Target, an Arm DNA-binding domain-containing protein from Candidatus Magnetaquicoccus inordinatus (possibly a single domain): MIMAQGKITKRAVDAIQAGTADQFLWDTDLKGFGLKTTTAGKKMYIIQYRHSNRLRRYTIGAHGVLTPEQARKEAIDLLAKVANGEDPAE

Starting nanobody, numbered sequentially rather than by an antibody scheme: QVQLQESGGGLVQAGGSLRLSCAASGRIDDIDLIGWFRQAPGKEREFVAAITWSSDLANYADSVKGRFTISRDNAKNTVYLQMNSLKPEDTAVYYCAALEVSDGGEITFYWGQGTQVTVSS

The target site comprises a helical stretch from Glu69 to Asn84, a loop from Asp29 to Gly32, and strand residues Gln48 to Arg50 and Leu55. All structures and effects on binding are computed, not measured. Each step alters the parent sequence, the best nanobody so far.

Glutamate in place of Asp32 (CDR1) is predicted to weaken binding. The aspartate lies against target Lys31, and although the longer side chain keeps the charge, the variant has no reliable pose to explain the loss.

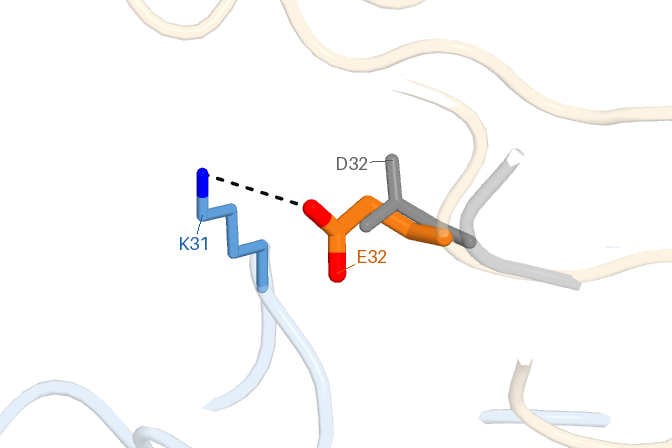
Glutamate in place of Asp32 near target Lys31, with the old side chain gray, the new one orange and target residues blue. In every panel, a dashed line is a polar contact in that particular model; the text counts only contacts that most of the models share.

Valine in place of Leu99 (CDR3) is expected to reduce affinity. The leucine only grazes target Leu79 and Ala83, and the shorter residue leaves the pose uncertain, for no evident reason.

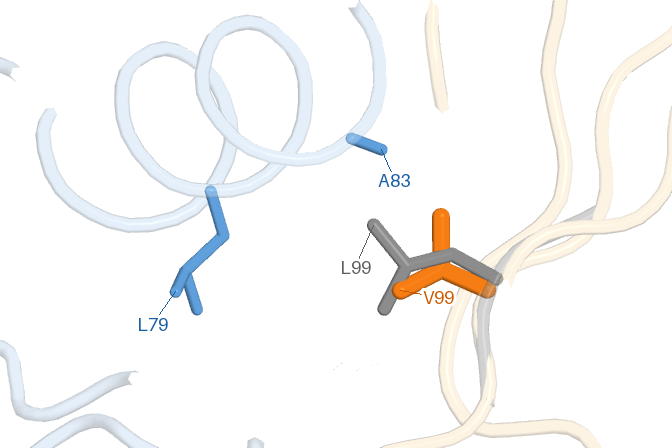
Valine in place of Leu99, with target Leu79 and Ala83.

With valine in place of Leu33 (CDR1) and, in CDR3, histidine for Leu99, asparagine for Gly104 and leucine for Phe109, the nanobody is predicted to bind more weakly. Leu33 rests on target Ile76, and Phe109 on target Val82 and Ala83. The variant cannot be placed reliably, and no single replacement can be blamed.

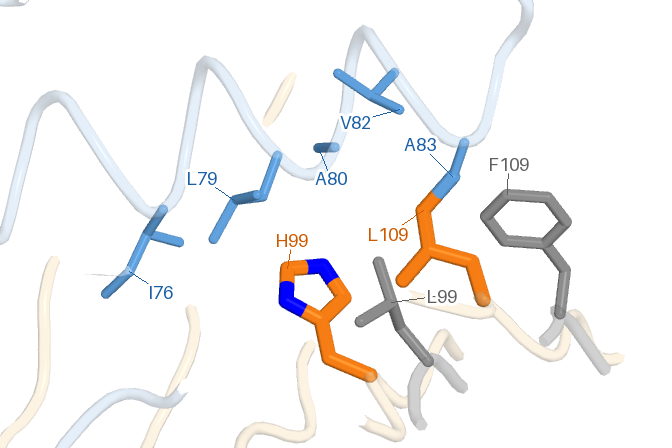
Replacements at Phe109 and Leu99, with target Ile76, Leu79, Ala80, Val82 and Ala83.

Alanine in place of Phe109 is expected to enhance affinity greatly and is carried forward. The ring packs against target Val82 and Ala83, whereas the methyl group just brushes Ala83. Binder Phe47, Thr52 and Leu99 gain contacts with target Asp77, Ile76 and Ala80, respectively, suggesting that the ring keeps the nanobody from settling against the helix.

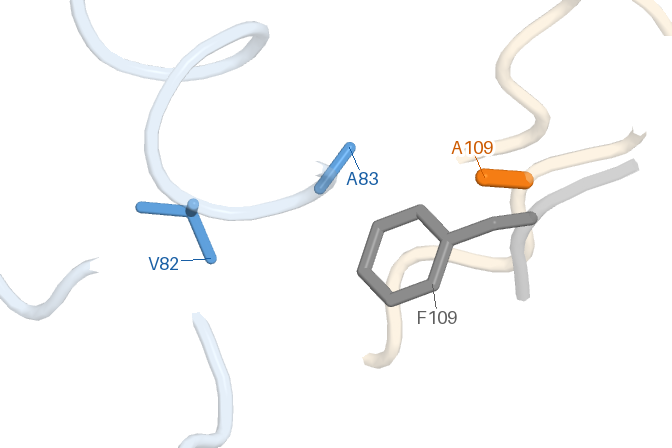
Alanine in place of Phe109, with target Val82 and Ala83.

Tryptophan in place of Leu33, together with valine for Ala50 (CDR2), is predicted to bind far more weakly. The indole trades target Ile76 for Leu79 and Ala80, while the valine meets Ile76. Binder Asp32 gains a salt bridge to target Lys31, but the helix contacts just acquired disappear, perhaps because the added bulk props the surfaces apart.

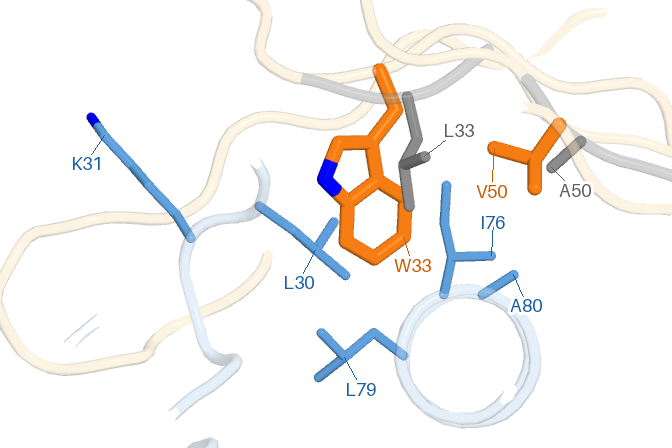
Replacements at Leu33 and Ala50, with target Leu30, Ile76, Leu79 and Ala80.

The next step puts isoleucine in place of Thr52, threonine for Ser55 and glutamate for Leu57 in CDR2, with alanine for Gly105 in CDR3. Predicted binding tightens, and all four enter the parent sequence. Ile52 extends beyond target Ile76 to Leu30 and Arg72, plausibly burying more nonpolar surface, and Thr55 reaches target Asp29. Glu57 keeps target Arg72 but loses Lys73 and Ile76. Ala105 adds packing on target Gln48 and Tyr49 while preserving a backbone hydrogen bond with Arg50. This step cannot apportion the credit.

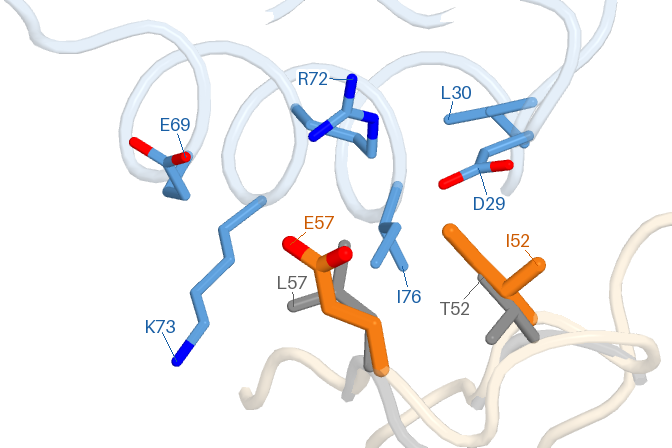
Replacements at Leu57 and Thr52, with target Leu30, Arg72, Lys73 and Ile76.

Tryptophan in place of Glu57 lowers the expected affinity. Contact moves from target Arg72 to Glu69, so the rigid ring may fit beside the arginine less well than a flexible chain.

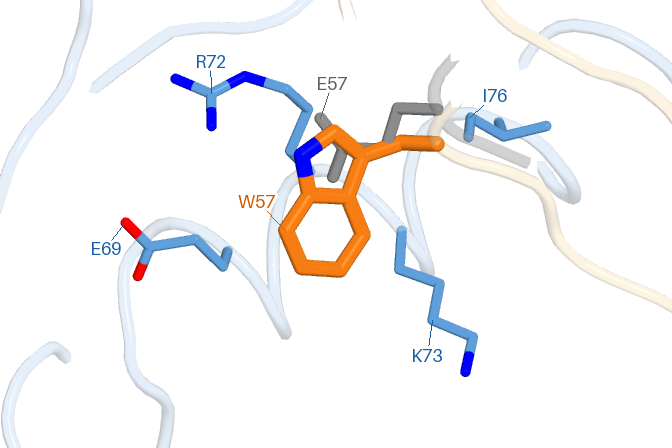
Tryptophan in place of Glu57, with target Glu69, Arg72, Lys73 and Ile76.

Lysine in place of Thr55, valine for Asn59 (CDR2), aspartate for Leu99 and threonine for Gly104 are together predicted to weaken binding sharply. The pose shifts, and none of these positions keeps a stable contact. Valine cannot reproduce the hydrogen bond from Asn59 to the target Lys73 backbone, and aspartate puts charge opposite nonpolar target Leu79 and Ala83. Either could contribute.

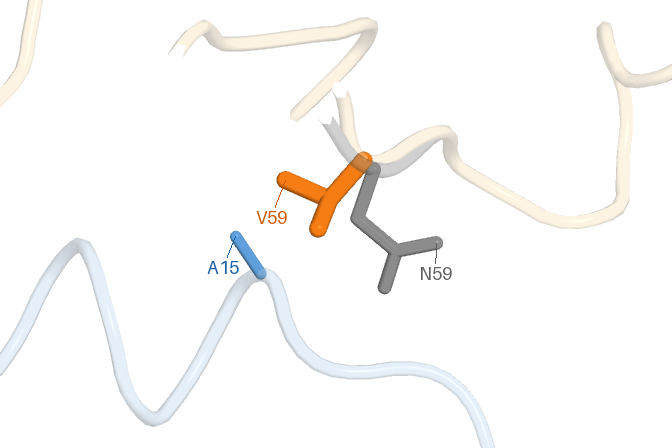
Valine in place of Asn59, with the old binder laid onto the new pose and target Ala15 drawn.

Leucine in place of Glu57, serine for Ala58 (CDR2), glycine for Ala105 and arginine for Glu106 (CDR3) leave predicted affinity about the same, and the parent sequence stands. Leucine covers more helix, and position 58 stays marginal. Glycine loses side-chain packing but keeps the backbone bond to target Arg50, which now has the like charge of binder Arg106 nearby. Gains and losses may cancel.

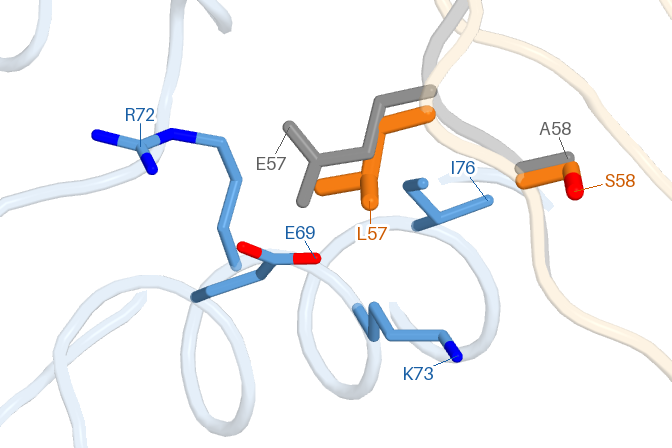
Replacements at Glu57 and Ala58, with target Glu69, Arg72, Lys73 and Ile76.

Alone, leucine in place of Glu57 is also predicted to be neutral, despite touching target Glu69, Lys73 and Ile76 as well as Arg72. The earlier four-residue gain therefore probably arises outside position 57.

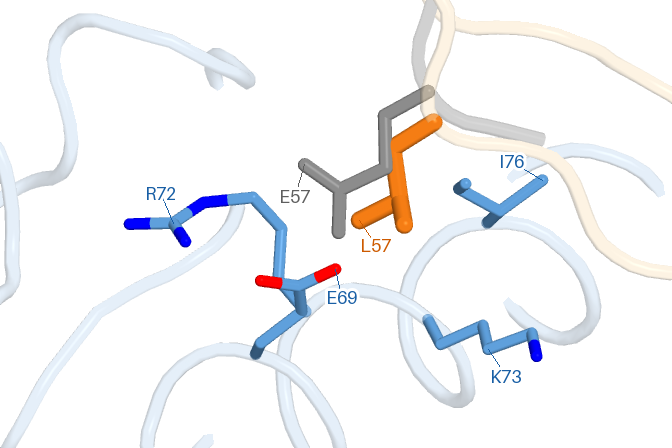
Leucine in place of Glu57, with target Glu69, Arg72, Lys73 and Ile76.

With isoleucine in place of both Leu99 and Val101 (CDR3), the nanobody is predicted to bind more tightly, and both are retained. Ile99 exchanges target Leu79 for Ala80, while the longer Ile101 picks up Leu79 and keeps Lys31. That lysine leaves binder Asp32 and forms a salt bridge with binder Asp103. Both the packing and the charge pair may help.

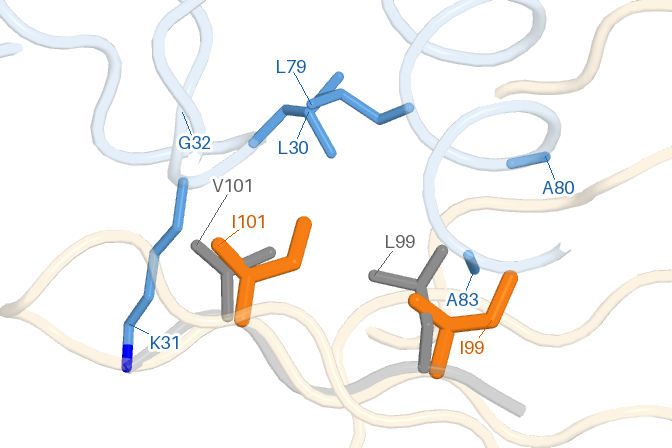
Isoleucine in place of Val101 and Leu99, with target Lys31, Leu79, Ala80 and Ala83.

Isoleucine in place of Leu33 and Ala58, with proline for Ile52 and aspartate for Asn59, is expected to reduce affinity. Position 33 keeps its partners, but proline gives up target Leu30 and Arg72. Aspartate, lacking the amide donor, loses the bond to the target Lys73 backbone. The binder's Asp103 salt bridge also goes, leaving several possible causes.

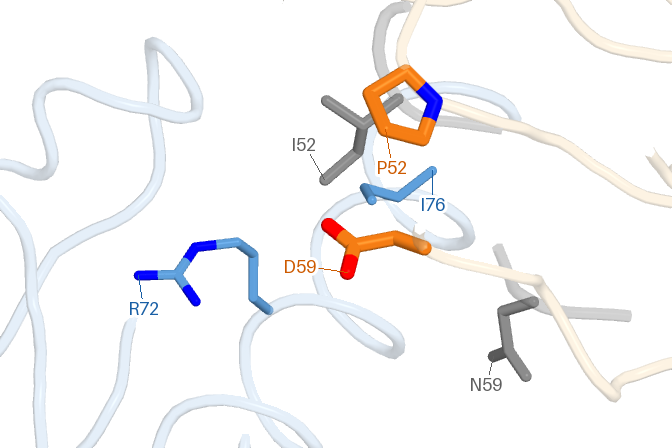
Replacements at Asn59 and Ile52, with target Arg72 and Ile76 and the old binder laid onto the new pose.

Combining glycine in place of Ala50, tryptophan for Thr55, leucine for Ile101 and phenylalanine for Gly104 weakens predicted binding. Trp55 gains a hydrogen bond to target Asp29, and binder Glu106 a salt bridge to target Arg50. Leu101, however, no longer reaches target Leu79, a loss that may help outweigh the new polar contacts.

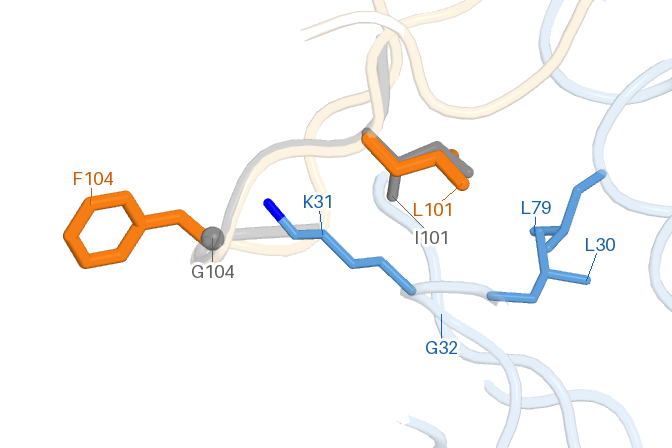
Replacements at Ile101 and Gly104, with target Leu30, Lys31, Gly32 and Leu79.

Valine in place of Leu33, tryptophan for Asn59, and CDR3 replacements of serine for Asp103 and methionine for Ile107 are expected to reduce affinity greatly. No dependable pose emerges. The replaced residues supply the bond to target Lys73, the salt bridge to Lys31 and packing on Leu30, Tyr49, Ile76, Val82 and Ala83, so the damage cannot be localized.

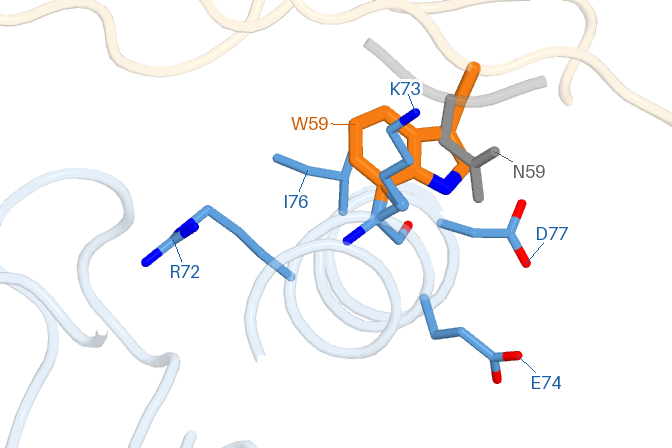
Tryptophan in place of Asn59, with target Arg72, Lys73, Ile76 and Asp77.

With glutamate in place of Leu33, phenylalanine for Ile52, lysine for Glu57 and valine for Asn59, predicted binding is far weaker. All four original residues touch target Ile76. Charge beside this nonpolar patch, or lysine near target Arg72 and Lys73, could be unfavorable, but the pose is too uncertain to tell.

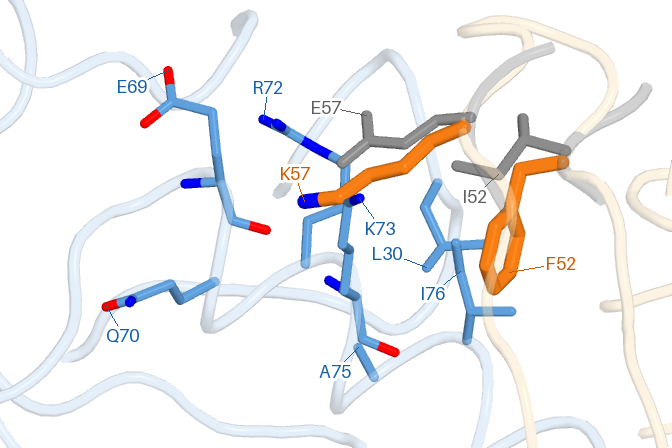
Replacements at Ile52 and Glu57 laid onto the earlier pose, with target Leu30, Arg72, Lys73 and Ile76.

Alanine in place of Ile99 leaves expected affinity essentially unchanged and is not adopted. Packing on target Ala80 and Ala83 fades, while binder Leu33 gains target Leu79. This points indirectly to Ile101 as the more useful member of the isoleucine pair.

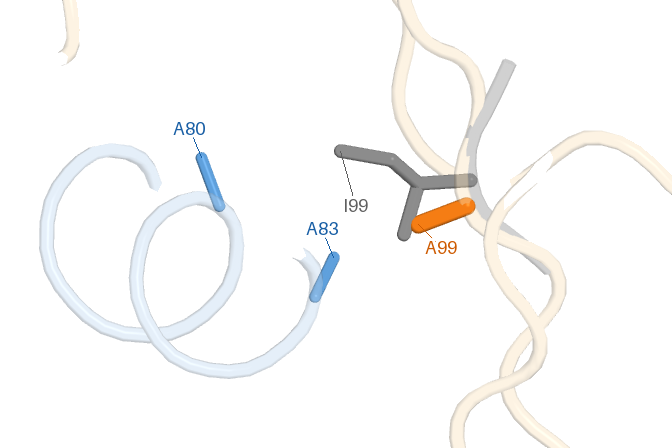
Alanine in place of Ile99, with target Ala80 and Ala83.

Serine in place of Ala105 makes little difference to predicted binding and is not kept. It preserves the strand contacts and adds a hydrogen bond to target Gln48, which may merely replace one to water.

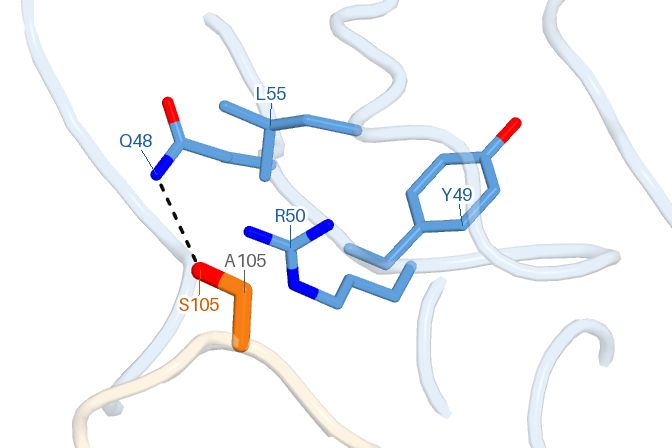
Serine in place of Ala105, with target Gln48, Tyr49 and Arg50.

Phenylalanine in place of Asp32, paired with valine for Ala109, is predicted to bind more weakly. They press more closely on target Lys31 and Ala83, respectively, but binder Glu57 loses target Arg72. Renewed crowding at position 109 is plausible, though not isolated here.

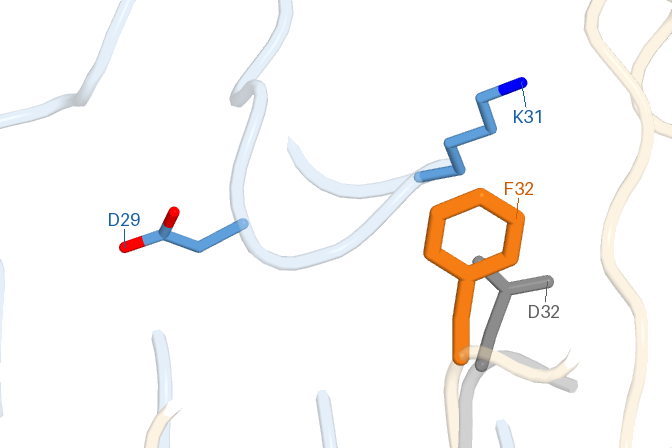
Phenylalanine in place of Asp32, with target Asp29 and Lys31.

Leucine in place of Glu57 with serine for Gly104 has no clear effect on expected affinity and is not adopted. Leucine adds target Glu69, and the bond from position 104 to target Arg50 survives, as befits a main-chain interaction.

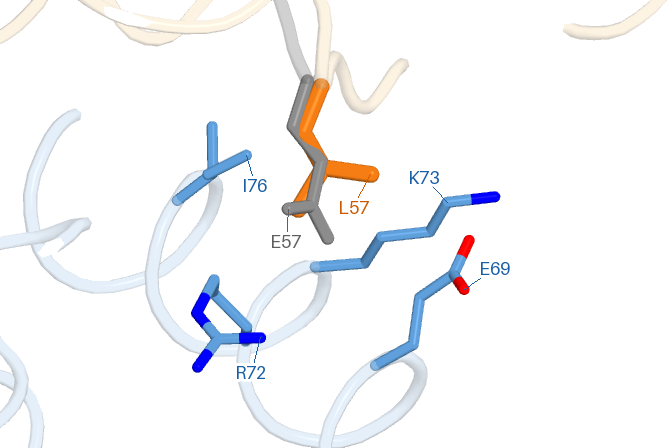
Leucine in place of Glu57, with target Glu69, Arg72, Lys73 and Ile76.

The best design carries Ile52, Thr55, Glu57, Ile99, Ile101, Ala105 and Ala109, has a confidently modelled interface, and is predicted to bind far more tightly than the start: QVQLQESGGGLVQAGGSLRLSCAASGRIDDIDLIGWFRQAPGKEREFVAAIIWSTDEANYADSVKGRFTISRDNAKNTVYLQMNSLKPEDTAVYYCAAIEISDGAEITAYWGQGTQVTVSS

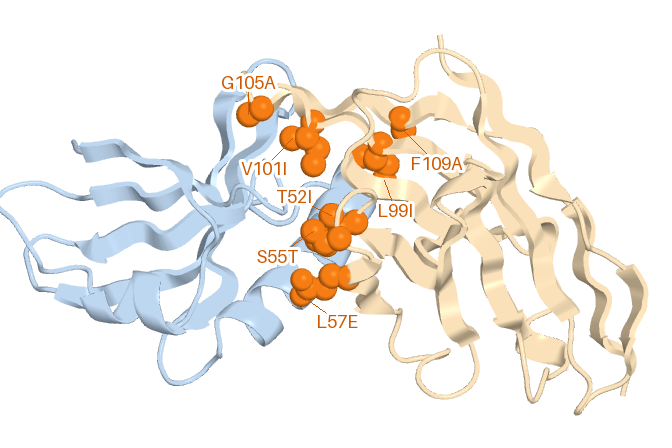
The final complex, with the target pale blue, the binder pale orange and side chains that differ from the start as orange spheres.

The predictions favor close, uncrowded packing along the target helix. The clearest preference is for a small residue at binder position 109, opposite target Ala83. Medium aliphatic side chains suit positions 33 and 52, against target Leu30 and Ile76, and position 101, against target Lys31 and Leu79. Framework Phe37, Arg45, Phe47 and Trp111, never varied, hold the helix from target Asp77 to Asn84.

The favored design also keeps Asn59 bonded to the target Lys73 backbone, Asp103 paired with target Lys31, and the main chain at 104 and 105 bonded to target Arg50, with Ile107 packed on target Tyr49 and Val82. Position 57 accepts glutamate or leucine, while 99 and 105 tolerate alanine in this background. The predictions disfavor an aromatic ring at 57 or 109 and, from combined replacements only, bulk or charge at 33 and loss of Asn59. Extra hydrogen bonds or salt bridges do not by themselves ensure tighter predicted binding.